The target is a TIGR03757 family integrating conjugative element protein.

Target sequence: MSCPAVAQEVWFISDSTRPPLGSYVPARVINLDAAQRIEAELAALLPGDPSEAERIARLRLREGGMALQRRLQAAFQGVTDAWSLGVATVPAVVVDQRYVVYGESHVDKALARIDRYRREHP

Starting nanobody binder, numbered sequentially: EVQLVESGGGLVQPGRSLTLSCAASGFISSTDAMGWYRQAPGKQRELVAAIFGLATYYADSVKGRFTISRDNAKNSIYLQMNSLRPEDTALYYCAKGNGLVIPFRRPENWDYWGQGTQVTVSS

Computed backbone of the complex, before any changes:
């Protein structure tokens, strides 16, 4: 059973509790809960003392800078892409923004199903 | 307890613009999905645009003409509608989910709805 050619663009769309499985590495892993998890990271671990919490939050904002902004932008871009594709549920394996397998976290198995479908429906 | 109130509808000529507003009362999280649906006579309700944080969606029929935006300080979303066409005539509804809505094109997955504002585009 051959692995799909490098020319295919494979996205794995899920949440952080259902990561991609198998040996195939998707071009993108989109976790739809990413923005909420980032916000939880920023809010967690703040001390109860207000002045210390403010100091730590200010330090996180300064240290987060462009990297934090890029993480948030990427998280929301993932939601935009899932919405544009009409993703019905997660996990979803998507090939070339066209073929979708739902409910299968093992990327190799999902790709085999898509490849079989494509051969049967040229 | 959330209530959504739309405003800004009206009768306009083709090619003109309107801005719809949706004000929410009650608590709204900045990470709740919000969106605009429309329903023309004899047609099913269809999603026009949605917003979730920085993420946006537009139906193909309105891309480039409509812009959704959100003002968290006012608990409001807006739909800027430019280059209006007769086929944009519909009752426009504001909707809100509790968090992210997937699939967002199914009206039953949205938790709160406004009563709608009428947009009529006619010569």

All structures and outcomes here come from computational prediction, not from laboratory measurement.

## Variant 1

Problem: The starting nanobody is the reference until a variant surpasses it. How does p.Ala55Met, in its CDR2 loop, compare?

Solution: It is inferior by the score. Binder Ala55 rests against target Phe76, Val79 and Thr80, whereas methionine yields no reliably modelled complex. This helical surface probably leaves little room for a long side chain.

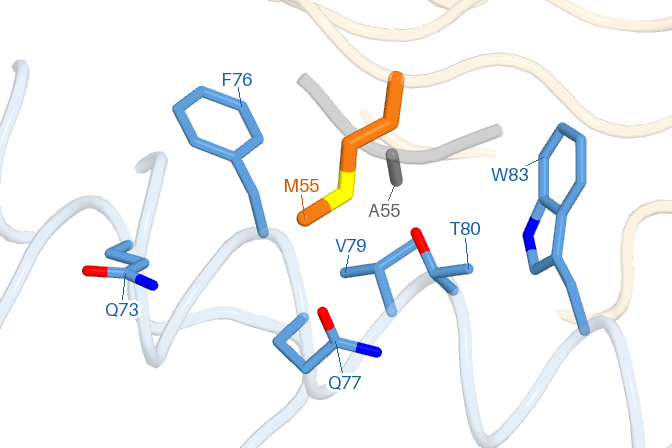
The p.Ala55Met replacement, with the old side chain gray, the new one orange, and target residues including Phe76, Val79 and Thr80 blue. In every panel, a dashed line is a polar contact in that particular model; only those that persist from model to model count as bonds in the text.

## Variant 2

Problem: What does p.Phe52Glu do in CDR2?

Solution: It is predicted to be damaging. Binder Phe52 meets the hydrophobic target residues Phe76, Val79 and Trp83, and with glutamate the nanobody's placement becomes uncertain. Burying a charge in place of an aromatic ring is likely costly.

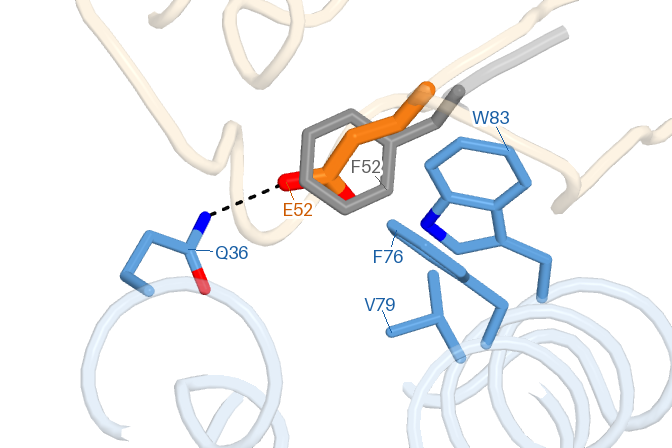
The p.Phe52Glu replacement beside target Phe76, Val79 and Trp83.

## Variant 3

Problem: How does p.Ala55Ser, which adds a hydroxyl to CDR2, fare?

Solution: By the score, it is inferior. No dependable structure shows what becomes of alanine's contacts with target Phe76, Val79 and Thr80. Serine is small, so the result suggests that polarity matters here as well as size.

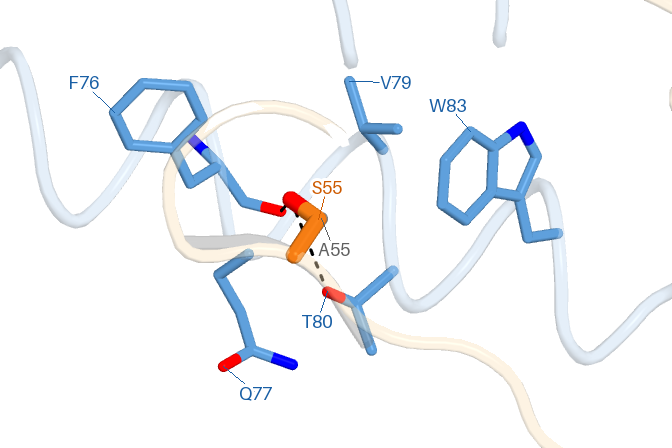
The p.Ala55Ser replacement near target Phe76, Val79 and Thr80.

## Variant 4

Problem: What follows from p.Thr31Leu in CDR1?

Solution: It is predicted to be advantageous and gives the new reference. Binder Thr31 only grazes target Glu39, while leucine lies against Ala35, Gln36, Glu39 and Phe76. Its longer nonpolar side chain plausibly bridges the target's aromatic ring and the carbon portions of the polar residues.

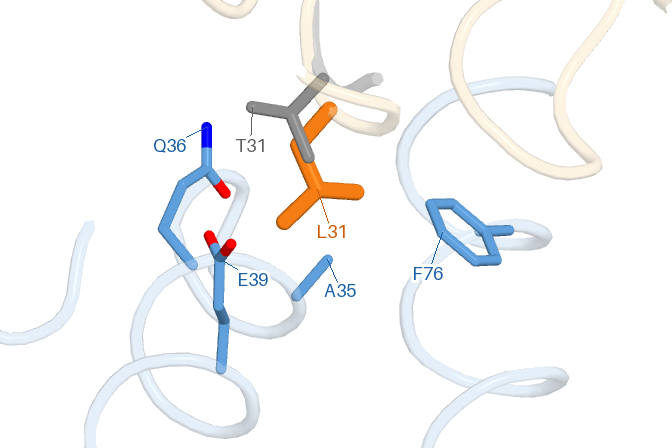
The p.Thr31Leu replacement with target Ala35, Gln36, Glu39 and Phe76.

## Variant 5

Problem: How does p.Leu31Asn + p.Thr56Ser, spanning CDR1 and CDR2, compare?

Solution: The pair is far inferior by the score. In the reference, binder Leu31 touches target Ala35, Gln36, Glu39 and Phe76, and binder Thr56 has a backbone hydrogen bond with target Thr80. The variant cannot be placed with confidence. Losing leucine's nonpolar surface is a plausible cause, but neither replacement is tested alone.

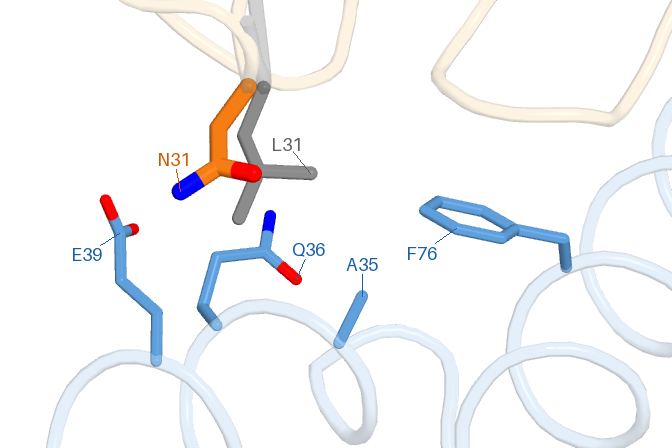
The p.Leu31Asn replacement, overlaid on the reference pose, with target Ala35, Gln36, Glu39 and Phe76.

## Variant 6

Problem: What happens when p.Ala55Phe adds a ring to CDR2?

Solution: It is predicted to be severely damaging, and no trustworthy complex emerges. The ring probably cannot fit where alanine meets target Phe76, Val79 and Thr80, consistent with the methionine result.

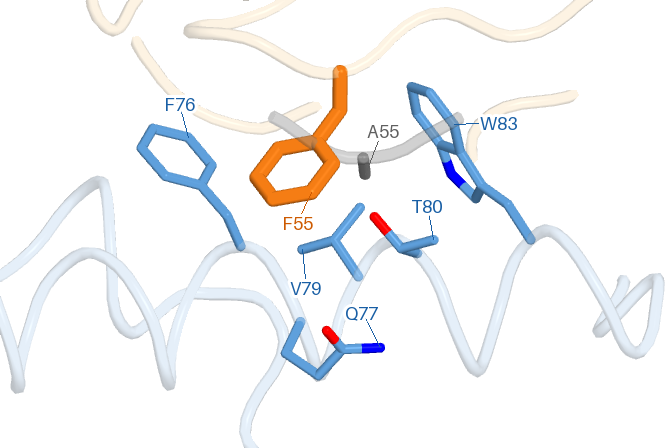
The p.Ala55Phe replacement beside target Phe76, Val79 and Thr80.

## Variant 7

Problem: What is the effect of p.Ala33Thr + p.Phe52Tyr, in CDR1 and CDR2?

Solution: This variant is far superior by the score, and both replacements join Leu31 in the reference. Binder residue 33 still touches target Trp83, and binder residue 52 still meets target Phe76, Val79 and Trp83. The slightly larger, hydroxyl-bearing side chains may fit more closely, but the unchanged partners do not explain the gain, and neither replacement can be credited alone.

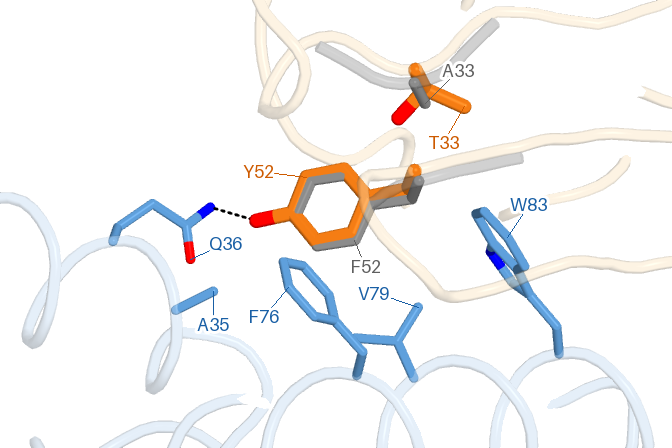
The p.Ala33Thr + p.Phe52Tyr replacements with target Phe76, Val79 and Trp83.

## Variant 8

Problem: Where does p.Tyr52Val, in CDR2, stand against this reference?

Solution: It is far inferior by the score and has no reliable bound arrangement. Valine is hydrophobic, but probably too short to cover target Phe76, Val79 and Trp83 as the tyrosine ring does.

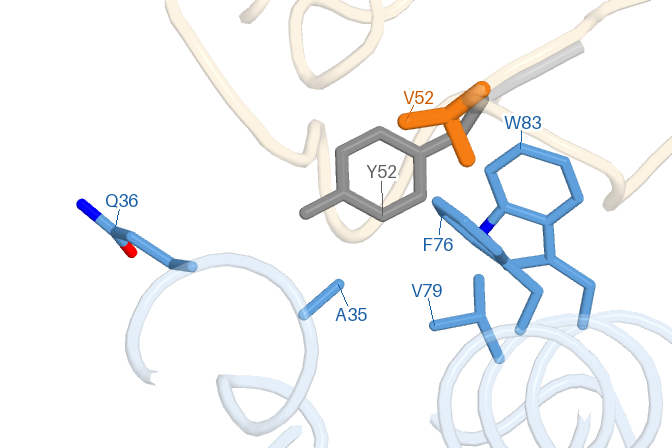
The p.Tyr52Val replacement near target Phe76, Val79 and Trp83.

## Variant 9

Problem: What does p.Pro103Asn do in CDR3?

Solution: It is predicted to be advantageous and is carried into the reference. Like proline, asparagine touches target Ala88, while neighbouring binder Ile102 gains contacts with Val87 and Val90 in the same target loop. Releasing proline's backbone constraint may let CDR3 settle against that loop.

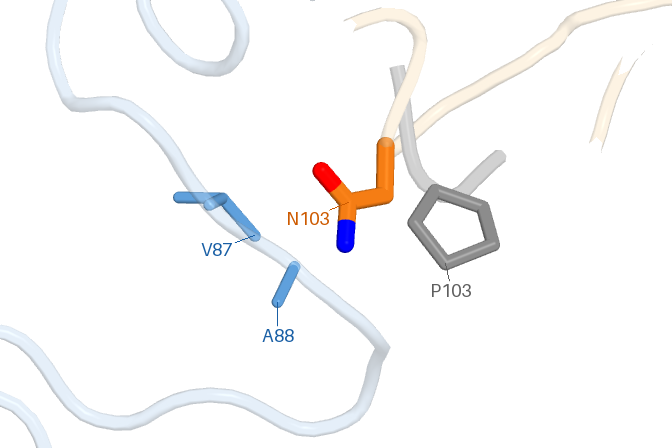
The p.Pro103Asn replacement with target Val87 and Ala88.

## Variant 10

Problem: How does p.Val101Ile, in CDR3, fare?

Solution: It is predicted to be tolerated, with no clear change, so the reference keeps valine. Either residue makes a backbone hydrogen bond to target Trp83, an interaction that an extra side-chain carbon need not disturb.

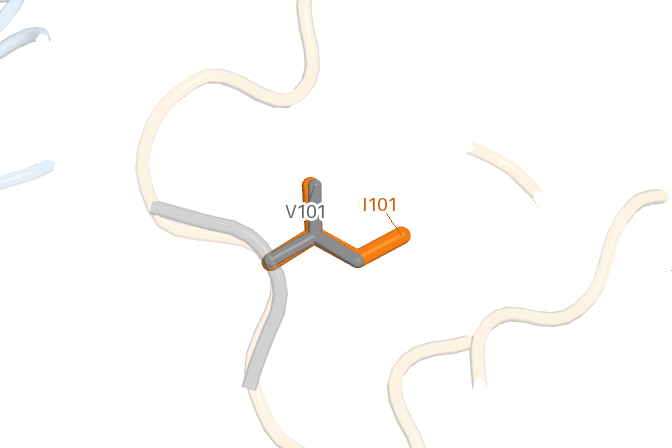
The p.Val101Ile replacement, with no target residue near enough to draw.

## Variant 11

Problem: What comes of shortening a CDR3 side chain with p.Leu100Val?

Solution: The variant is inferior by the score. Binder Leu100 reaches target Leu32, Val79 and Trp83, while valine keeps Leu32 and Val79 but loses Trp83. Both side chains are nonpolar, so reach appears to make the difference.

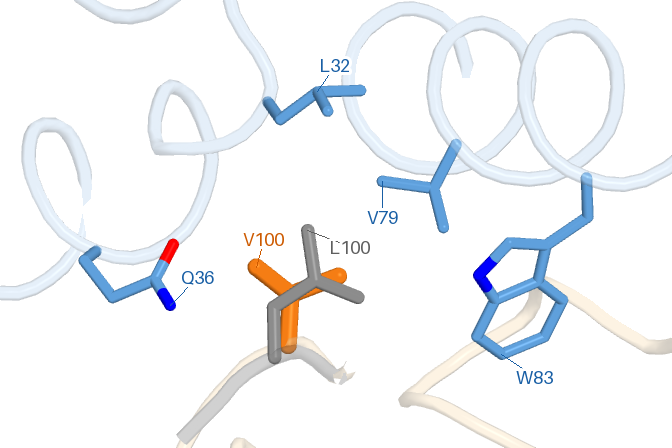
The p.Leu100Val replacement among target Leu32, Val79 and Trp83.

## Variant 12

Problem: How does p.Leu31Gln, in CDR1, compare?

Solution: It is predicted to be strongly damaging. Leucine's fit against target Ala35, Gln36, Glu39 and Phe76 gives way to an uncertain placement. Glutamine has ample length, which suggests that this site favors nonpolar character, in keeping with the threonine and asparagine results.

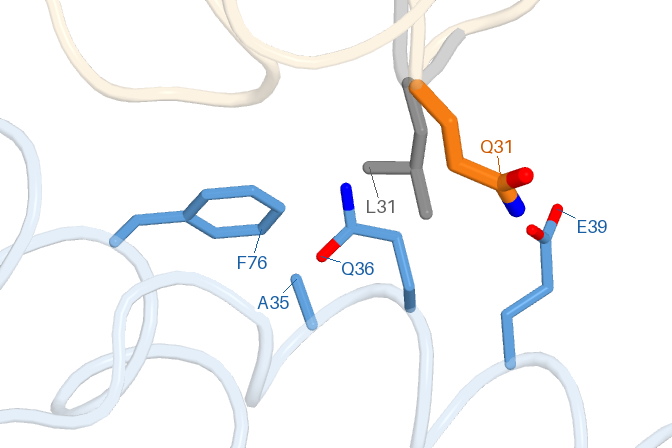
The p.Leu31Gln replacement, overlaid on the reference pose, with target Ala35, Gln36, Glu39 and Phe76.

## Variant 13

Problem: What does the same exchange do in CDR2, as p.Leu54Gln?

Solution: It is about level by the score, and leucine stays in the reference. Both side chains lean on target Phe76. This position may be exposed enough for glutamine to make contact while its amide remains in water.

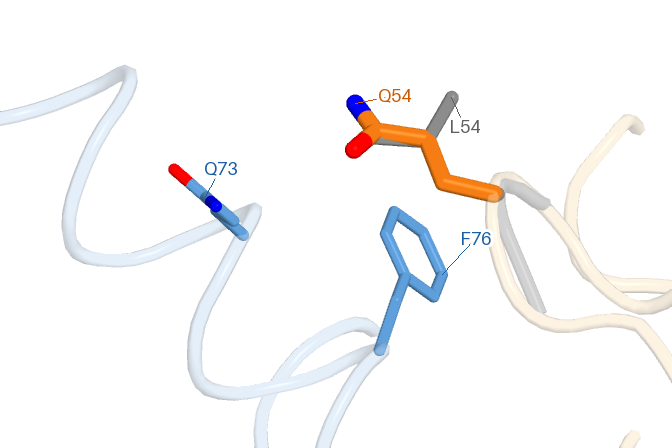
The p.Leu54Gln replacement beside target Gln73 and Phe76.

## Variant 14

Problem: What happens when p.Tyr52Trp enlarges an aromatic side chain in CDR2?

Solution: The result is far inferior by the score. Tryptophan retains tyrosine's contacts with target Phe76, Val79 and Trp83 and adds Ala35 and Gln36, so lost contacts do not explain it. The larger ring system may crowd the site, and touching more residues need not mean fitting better.

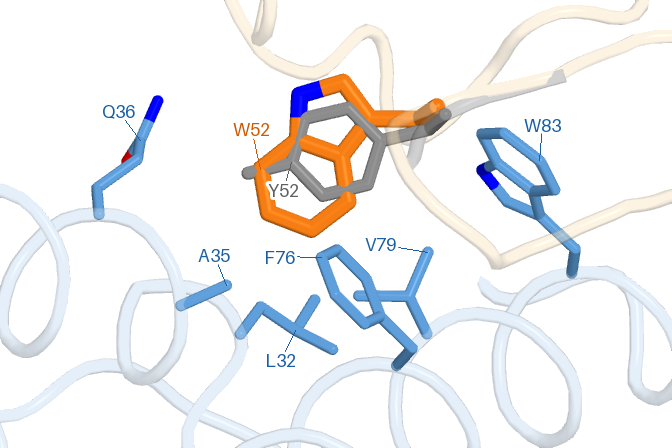
The p.Tyr52Trp replacement with target Ala35, Gln36, Phe76, Val79 and Trp83.

## Variant 15

Problem: What is the effect of p.Val101Trp in CDR3?

Solution: It is predicted to be damaging. Valine's backbone hydrogen bond to target Trp83 gives way to a glancing contact. Binder Ile102 trades target Val90 for Ala88, and binder Asn103 loses target Ala88, although binder Thr56 gains a backbone hydrogen bond with target Thr80. The added bulk seems to shift CDR3.

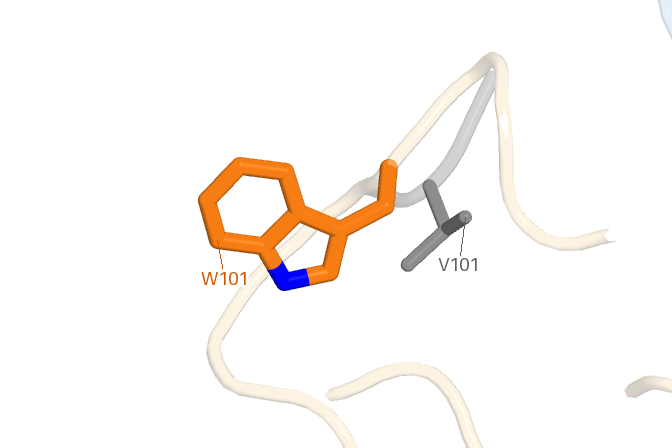
The p.Val101Trp replacement, with no target residue close enough to show.

## Variant 16

Problem: How does p.Tyr57Thr, in CDR2, fare?

Solution: It is predicted to be tolerated, without clear gain, and the reference keeps tyrosine. Threonine still touches target Trp83, to which binder Ile102 gains a backbone hydrogen bond. The ring may be dispensable, or the new bond may offset its loss.

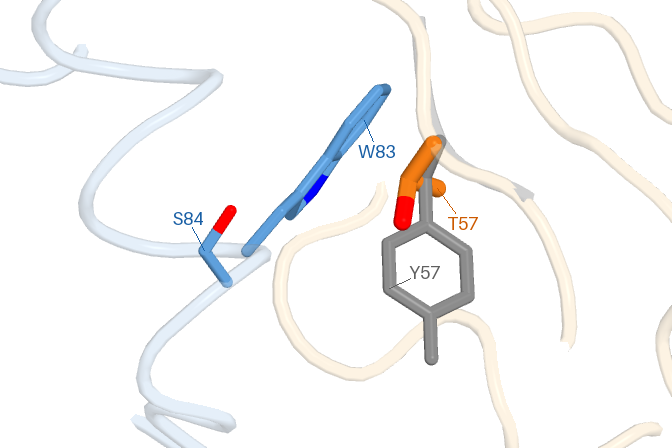
The p.Tyr57Thr replacement near target Trp83 and Ser84.

## What the predictions favor

The best design overall carries p.Thr31Leu + p.Ala33Thr + p.Phe52Tyr + p.Pro103Asn. It is far superior to the start by the score, and its interface is confidently modelled.

Final nanobody: EVQLVESGGGLVQPGRSLTLSCAASGFISSLDTMGWYRQAPGKQRELVAAIYGLATYYADSVKGRFTISRDNAKNSIYLQMNSLRPEDTALYYCAKGNGLVINFRRPENWDYWGQGTQVTVSS

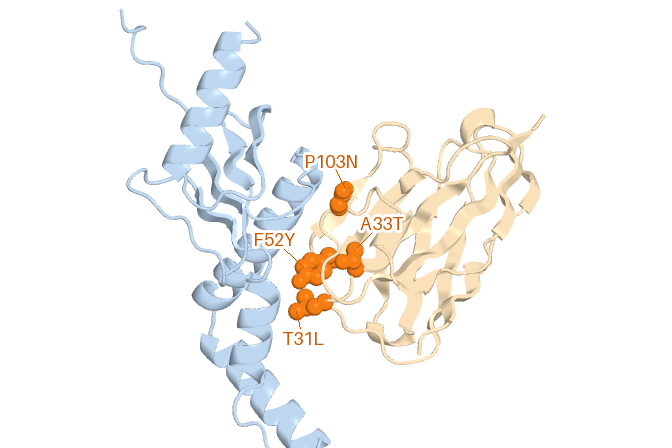
The whole final complex, with the target pale blue, the binder pale orange, and side chains that differ from the start as orange spheres.

The predictions favor close, largely nonpolar coverage of the target's helical Phe76, Val79 and Trp83. On the binder, that means leucine at 31, a small nonpolar alanine at 55, leucine's reach at 100, and a single aromatic ring at 52, best as tyrosine paired with Thr33.

In CDR3, they favor valine or isoleucine at 101, preserving the backbone hydrogen bond to target Trp83, and asparagine over proline at 103, with binder Ile102 against target Leu32, Val87 and Val90. Binder Ala50 and Phe104 also touch target Trp83, and binder Arg105 hydrogen-bonds to its backbone, though these positions are not varied.

Binder positions 54 and 57 appear more permissive, accepting glutamine and threonine respectively. The predictions disfavor the polar residues tried at 31, glutamate, valine or tryptophan at 52, added bulk or polarity at 55, shortening at 100, and tryptophan at 101.